# A nanobody against a bacterial thiol:disulfide interchange protein

The target was a thiol:disulfide interchange protein from a Gammaproteobacteria bacterium, a member of a family that helps other proteins form their disulfide bonds.

Target sequence: MKLTRLLCLLILLLTHASLQAADAPENTLRQGLQQLLPGKAPDSITESPLSGVYEVHYGSDIFYVSRDGRYLLQGDLYDLVQKANLTEAKRAVARKVALATVSDADKIIFKGTKTDHIIDVFTDVDCGYCRKLHQQIADYNELGIEIRYLAFPRTGINTESYYKAVSVWCSKDKQTALTRAKQGVKMPRLSCNNTVAEQFALGNQIGVDGTPTLVLADGTVIPGYKPPQELRQLLDEHFAPDRH

Starting nanobody: QVQLQESGGGLVQPGGSLRLSCAASGFTIGLQNLGWFRQAPGKEREFVAASRSRDGSTNYADSVKGRFTISTDNAKNTVYLQMNSLNSGDTAVYYCAAKSLVLSDGLDEKLFFYWGQGTQVTVSS

The predicted pose of the binder on its target:
Amino acid sequence: MKLTRLLCLLILLLTHASLQAADAPENTLRQGLQQLLPGKAPDSITESPLSGVYEVHYGSDIFYVSRDGRYLLQGDLYDLVQKANLTEAKRAVARKVALATVSDADKIIFKGTKTDHIIDVFTDVDCGYCRKLHQQIADYNELGIEIRYLAFPRTGINTESYYKAVSVWCSKDKQTALTRAKQGVKMPRLSCNNTVAEQFALGNQIGVDGTPTLVLADGTVIPGYKPPQELRQLLDEHFAPDRH
Amino acid sequence: QVQLQESGGGLVQPGGSLRLSCAASGFTIGLQNLGWFRQAPGKEREFVAASRSRDGSTNYADSVKGRFTISTDNAKNTVYLQMNSLNSGDTAVYYCAAKSLVLSDGLDEKLFFYWGQGTQVTVSS
């Protein structure tokens, strides 16, 4: 009886060692990744629907690597049966997580009496289409669209547009300051402890490369300006519930 | 271990030219997007130029566009910055930087993970 139980324990130990050895392909893949991201670890590595191809996540960046770590594939994996962009759906989830690091208190929020949809908008005070969107802010709000602005001075840190953004975000009445800045009104130069540089870095991190950029509640990105009526229709269609 | 080493800085008269070099070791520059940044005394570091590994496309700060050229030599694992028509506003420490081609194409310095120690460029009047 004791010998039989000892043999069973030895068999269990051998099976655990075999399972650990079966994970060796992930180590080979990680060695290949060192050529792409030396000294950096990905957030995750998971199997893709393509046999022998692994999906690698680093923030909202997604790419594919073969099991042996030899081949890199960049692009989108589209499911032709479900008619879904699987890669973009996962980028959207990652953007939503990244955007959650910015509190609502660090955004400049414009809303009406009713909110049906919330969007984050990366904006530059000196951008013509950003100014056009803002001229229509009441129309968006009347349609139940709440606009939450994040700073994205396209010229980068330590530029005139950046300093204007800091002055707006450091104002006591940020909504009025933003409206005046977007009208071209000369504003006092203000400074304070603020998150404008971090908001700009976040925009770059999630792939914002122009303004305005609209980010929906699920992390989906709409590049560029959309008129209030068109945006409302798009939001209603995008978030329409499936009936089950 | 990843290293980027800049060279070719120095003192130059206004209107002059310099060519900066950045030798890479510990990775292959062909798998990286490459950039040059600069920092003038008392100022924050700013973007100068970038080269995208995927297609060789380039991007320049407005202040240097038409005067500076970024290029690469994959066989030497080296990136260059040719700087022409230099003026006093170009006086700075110049840094070579890299990020993986799999990351976002944004040009913010926080997206670049690998940095050289810098080389001084001084444009004297």

The site had a largely hydrophobic side, where target L36, L37 and P38 lay near the strand residues Y58, F63 and L72, and a more polar side with D61 and the helix carrying F200, N204 and Q205. The nanobody reached it mainly through CDR3, helped by CDR1. Numbering runs sequentially along each chain and follows no antibody scheme.

All structures were computer models, and every effect on binding was predicted from them, not measured.

## CDR3 and its flanks

The first candidate was F27→L + S104→K + L111→N. Binder F27 had rested on target P38, S104 had hydrogen bonded to target D61 and N204, and L111 had lain against target N204 and Q205. Predicted binding was about the same, so the starting design stayed. L27 and N111 only grazed the target, while K104 kept the backbone bond to D61 and reached target G207, perhaps offsetting the thinner packing.

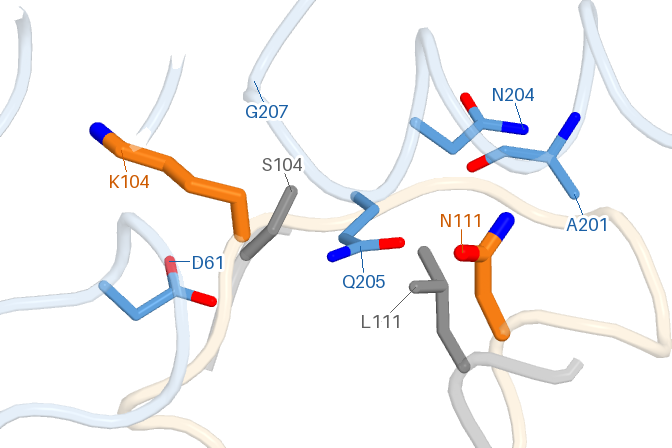
S104→K and L111→N near target D61, N204, Q205 and G207, with old side chains gray, new ones orange and target residues blue. Only one of the repeated predictions is pictured each time, with dashes for its possible hydrogen bonds; the description keeps to bonds found in a majority of the models.

L103→W + D108→Y put aromatic rings at two CDR3 positions. L103 had sat against target L37, Y58 and D61, and D108 against target F200 and N204. The candidate was predicted to bind far worse and was dropped. No reliable pose emerged, so crowding by either ring was only a possible explanation.

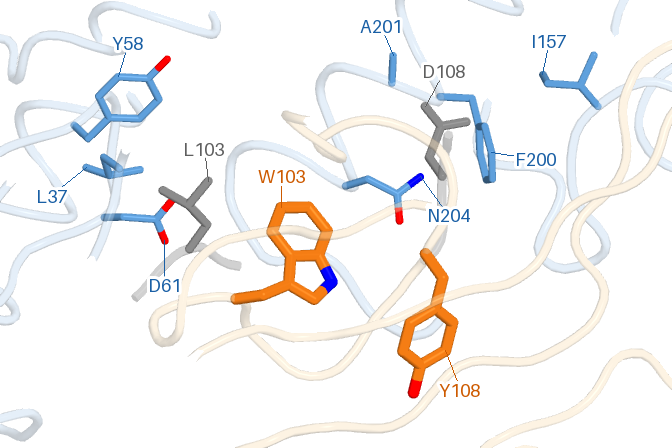
L103→W and D108→Y laid onto the earlier pose, near target L37, Y58, D61, F200 and N204.

Next came S100→N + F113→Y + Y114→M. Binder S100 and Y114 had hydrogen bonded to the backbone of target L36 and P38, respectively, and F113 had leaned on target K40 and Y58. The modelled interface deteriorated sharply, and the changes were discarded. The binding mode became uncertain, possibly because methionine could not replace the tyrosine's ring and hydroxyl, though no change was tested alone.

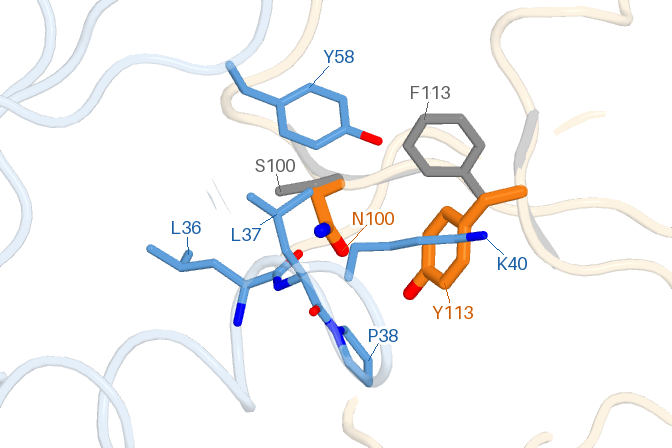
S100→N and F113→Y laid onto the earlier pose, beside target L36, L37, K40 and Y58.

G106→N + D108→N replaced a glycine that skimmed target N204 and the aspartate lying on target F200 and N204. There was no clear predicted gain or loss, and the starting design remained. N106 hydrogen bonded to target N204 and the V208 backbone and touched D209, while N108 packed much as before. Binder L111 lost target Q205, which may have cancelled any benefit.

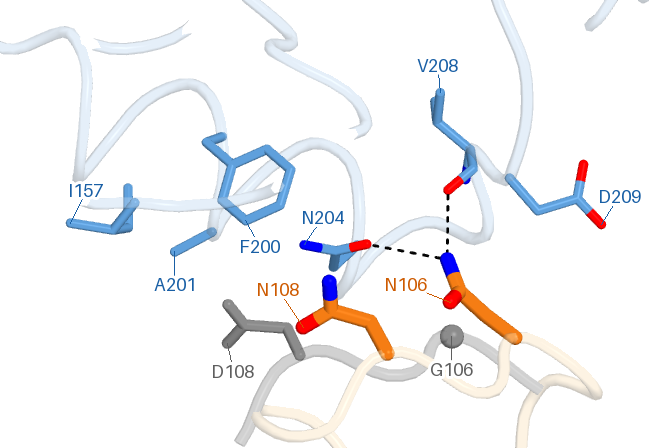
G106→N and D108→N with target F200, N204, V208 and D209.

In L101→I + D108→N + K110→E, the old L101 had only brushed target L72 and Q74, D108 had rested on target F200 and N204, and K110 had grazed target A201. Predicted binding was stronger, making this the best design so far. I101 settled against L72 and bonded to Q74 through its own backbone, N108 added a hydrogen bond to N204, and E110 made only light contact. These additions apparently outweighed a lost bond from binder S104 to N204 and lost packing of binder L111 on target Q205. Since D108→N had also appeared in a neutral candidate, it could not simply take the credit.

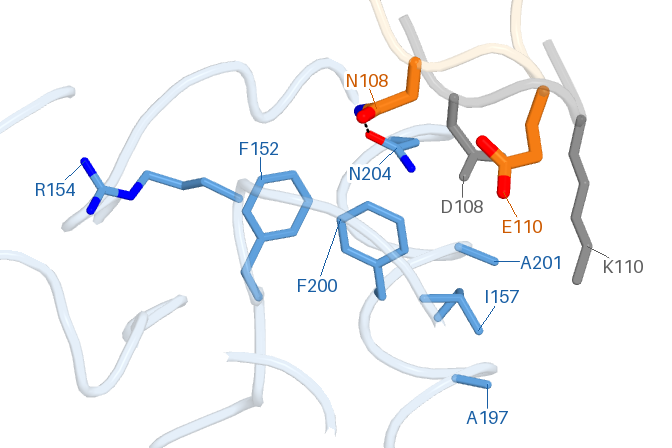
D108→N and K110→E facing target F200, A201 and N204.

## The patch around target L36, L37 and L72

Q32→W + V102→R + L103→M involved CDR1 as well as CDR3. Q32 had hydrogen bonded to the target L36 backbone, V102 had nestled among target L36, L37, F63 and L72, and L103 had touched target L37, Y58 and D61. A large predicted loss followed, and the best design so far stood. The model could not place the binder convincingly. Burying arginine's charge among hydrophobic residues was a likely cost, although the other changes could have contributed.

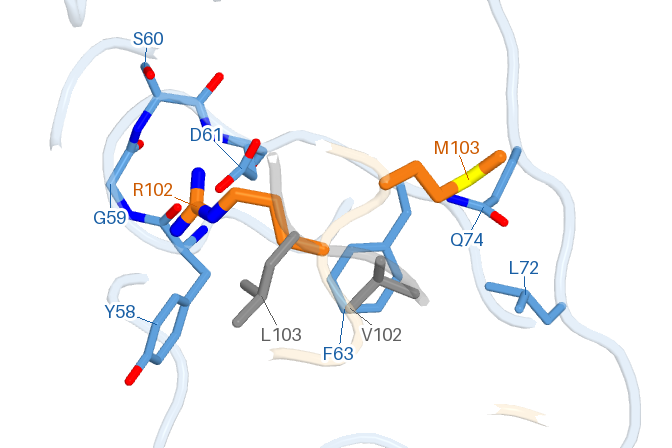
V102→R and L103→M laid onto the earlier pose, among target Y58, D61, F63 and L72.

Another candidate combined S100→D + I101→T + E110→H. The serine had contacted target L36 and L37, the isoleucine target L72 and Q74, and the glutamate, faintly, target F200 and N204. It was predicted to bind much worse and was set aside. New contacts could not be trusted, but aspartate would normally be a poor partner for a backbone carbonyl, and threonine offered L72 less hydrophobic surface.

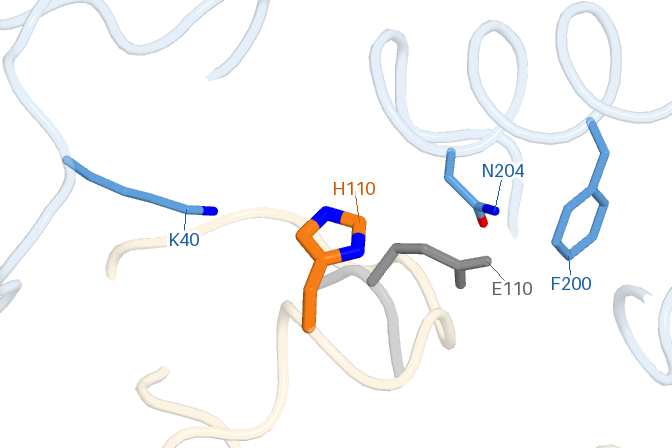
E110→H with target K40, F200 and N204.

S100→I + G106→R exchanged the serine bonded to the target L36 backbone and a glycine just within reach of target D209. Predicted binding was far weaker, and neither change was kept. Without a dependable pose, there was no evidence that arginine paired with D209. Isoleucine may have been both too bulky and unable to replace the serine's hydroxyl.

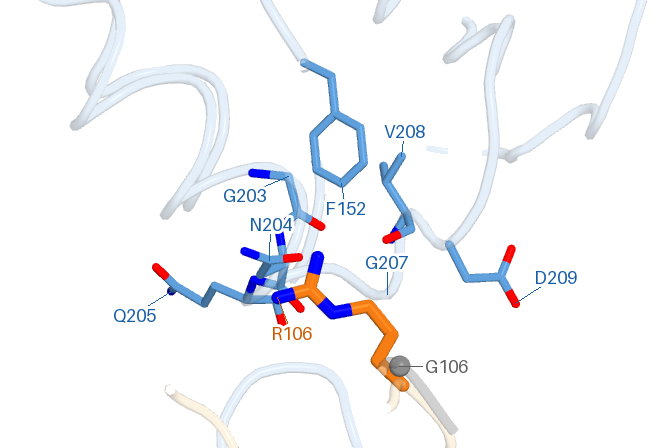
G106→R laid onto the earlier pose, near target N204, G207, V208 and D209.

With V102→E + L103→W + N108→S, the residues replaced were the valine in the target's hydrophobic patch, the leucine on target L37, Y58 and D61, and the asparagine on target F200 and N204. The modelled interface deteriorated badly, so the candidate was dropped. No convincing complex formed. Both charges tried at binder position 102 had now accompanied large losses, suggesting a need for a nonpolar residue, though L103 changed both times too.

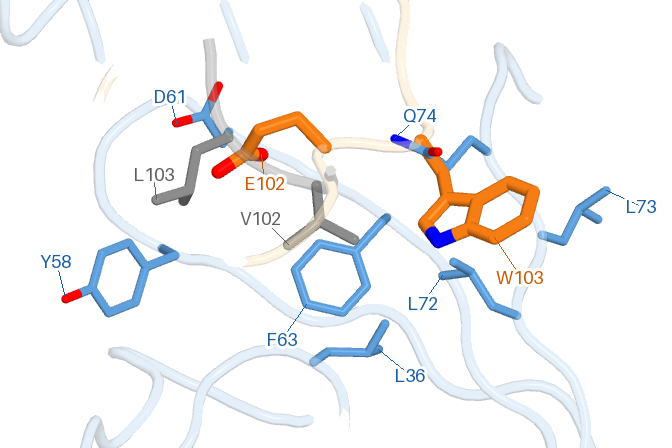
V102→E and L103→W laid onto the earlier pose, by target L36, Y58, D61, F63 and L72.

## CDR3 along target D61 and the N204 helix

G106→N + F113→Y revisited two changes. G106 had been grazing target D209, and F113 had lain on target L37, K40 and Y58. This pair was predicted to bind better and became the best design so far. N106 lightly touched target N204, V208 and D209, Y113 kept L37 and K40 but left Y58, and binder L111 loosened from N204. These contacts did not explain the gain. It did suggest that F113→Y alone had not caused the earlier large loss.

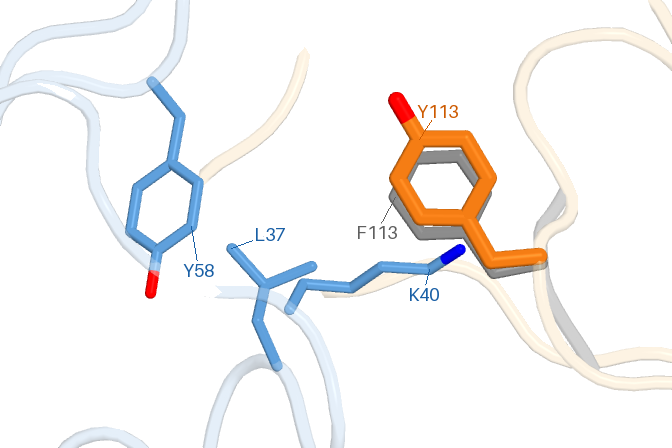
F113→Y beside target L37, K40 and Y58.

D105→G + L107→Y + L111→K acted on residues with little hold on the target: D105 and L107 had no lasting contact, and L111 only skimmed target N204. The modelled interface improved, and all three changes were carried forward. K111 formed a salt bridge with target D61, packed against target Q205 and hydrogen bonded to its backbone. G105 brushed target N204 and G207, while Y107 still had no steady partner.

Elsewhere, binder S104 gained a further bond to D61, framework E44 rearranged against target I157 and N158, and binder I101 slipped off target L72. The new charge pair was the most plausible source of the gain, perhaps helped by removing an aspartate from a loop facing acidic D61.

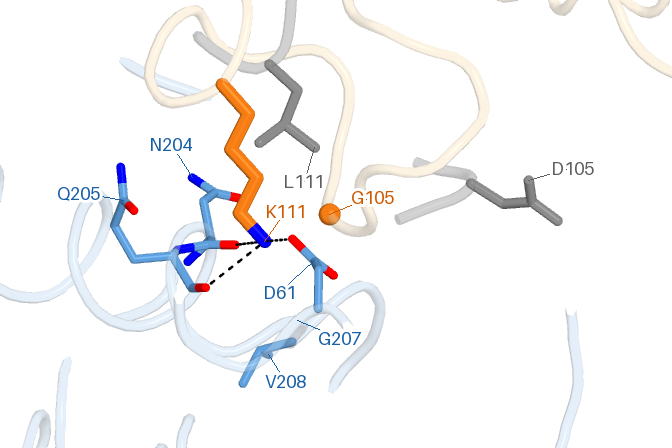
L111→K and D105→G with target D61, N204, Q205 and G207.

Then came L103→F + G105→F + N108→D. L103 had been touching target L37 and D61, G105 had lain close to target N204 and G207, and N108 had packed against target F200 and N204. The result was a predicted loss, and the changes were not kept. F103 reached target Y58 and D108 hydrogen bonded to N204, but F105 found no stable contact. Binder V102 also lost L37, and binder S104 lost its backbone bond to D61. The rings may have shifted the loop at a cost greater than the added contacts were worth.

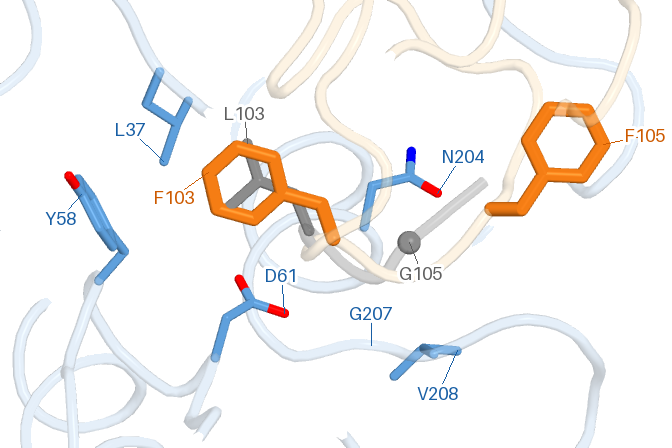
L103→F and G105→F near target L37, Y58, D61, N204 and G207.

N106→G + E110→K restored two starting residues. By this stage N106 rested on target D209, and E110 lay along target A201, N204 and Q205, hydrogen bonding to the latter two. Predicted binding was weaker, so the best design so far was retained. G106 merely brushed N204, and K110 had no persistent contact. Losing the glutamate's hold on the helix seemed the larger cost, but the two effects were not separated.

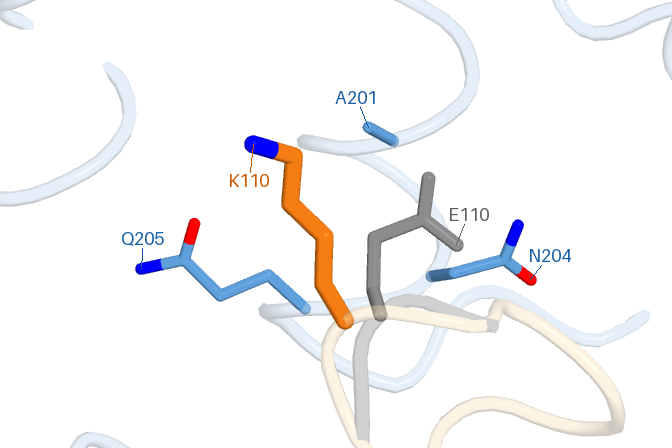
E110→K alongside target A201, N204 and Q205.

F27→N + S104→A + N108→K replaced the ring on target P38, the serine bonded to target D61, and the asparagine on target F200 and N204. This candidate was predicted to bind far worse and was discarded. Its placement was unreliable, leaving the cause open. Alanine lacked a hydroxyl for D61, but lysine at 104 had been tolerated earlier, so the polar residue at 27 or the long, charged one at 108 could have mattered as much.

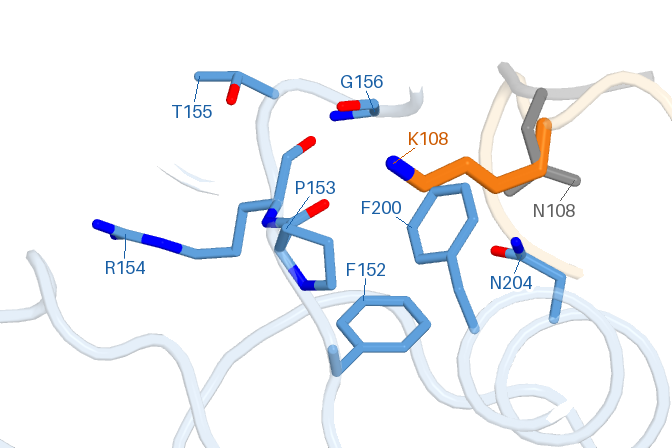
N108→K laid onto the earlier pose, near target F152, T155, F200 and N204.

## The stretch from target Q35 to P38

In L31→S + S100→Y, the leucine had covered target Q35 and L36, and the serine had touched target L37 while bonding to the L36 backbone. The predicted loss was large, and the candidate was rejected. No trustworthy pose was found. Serine probably gave up hydrophobic cover at 31, while tyrosine may not have fitted at 100.

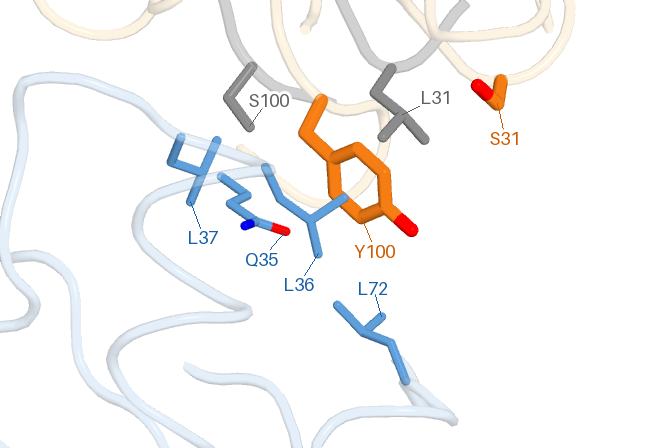
S100→Y and L31→S against target Q35, L36, L37 and L72.

S100→N + Y114→W changed that same serine and the tyrosine that lay on target L37 and P38 and bonded to the P38 backbone. The modelled interface deteriorated, and neither change was adopted. N100 kept the bond to target L36, and W114 kept the packing but lost the hydrogen bond. Binder Q32 and E110 also lost their bonds to target L36 and N204, respectively, and binder L31 left target Q35. The larger side chains may have nudged their neighbours out of place.

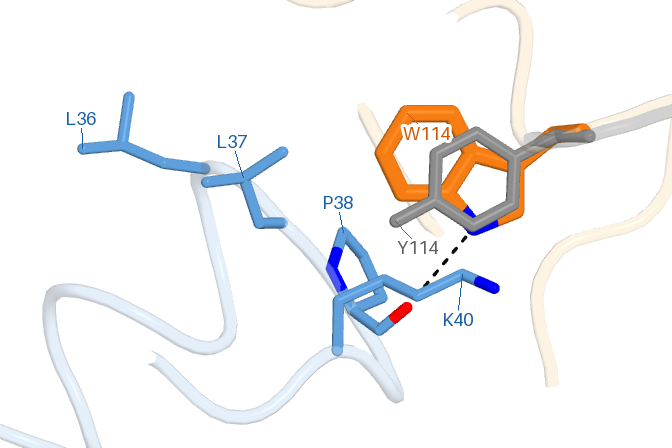
Y114→W with target L36, L37, P38 and K40.

## The whole interface

The best design overall carried L101→I + D105→G + G106→N + L107→Y + D108→N + K110→E + L111→K + F113→Y, all in CDR3. It was predicted to bind far better than the starting nanobody, with a confidently modelled interface.

Final nanobody: QVQLQESGGGLVQPGGSLRLSCAASGFTIGLQNLGWFRQAPGKEREFVAASRSRDGSTNYADSVKGRFTISTDNAKNTVYLQMNSLNSGDTAVYYCAAKSIVLSGNYNEEKFYYWGQGTQVTVSS

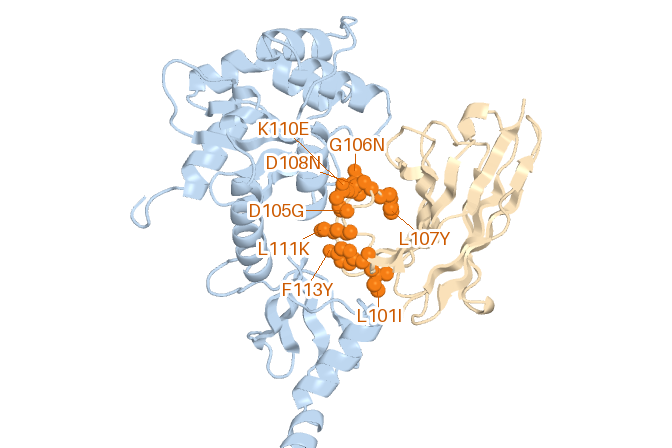
The whole final complex, with the target pale blue, the binder pale orange and side chains that differ from the start as orange spheres.

Because changes always came in groups, preferences at single positions remained inferences. On the hydrophobic side, the predictions favored compact nonpolar residues at binder 102 and 103, leucine at 31, and aromatic rings at 27, 113 and 114 over target L37, P38 and K40. They also favored keeping binder Q32, the small S100 and Y114 as hydrogen bond partners for the target backbone.

On the polar side, they favored binder K111 and S104 facing target D61, E110 along the target's N204 helix, and modest polar residues such as asparagine at 106 and 108. The changes to avoid, by these predictions, were a charge at binder 102, anything larger than serine at 100, bulky rings at 103, long or bulky residues at 108, and loss of the tyrosine hydroxyl at 114.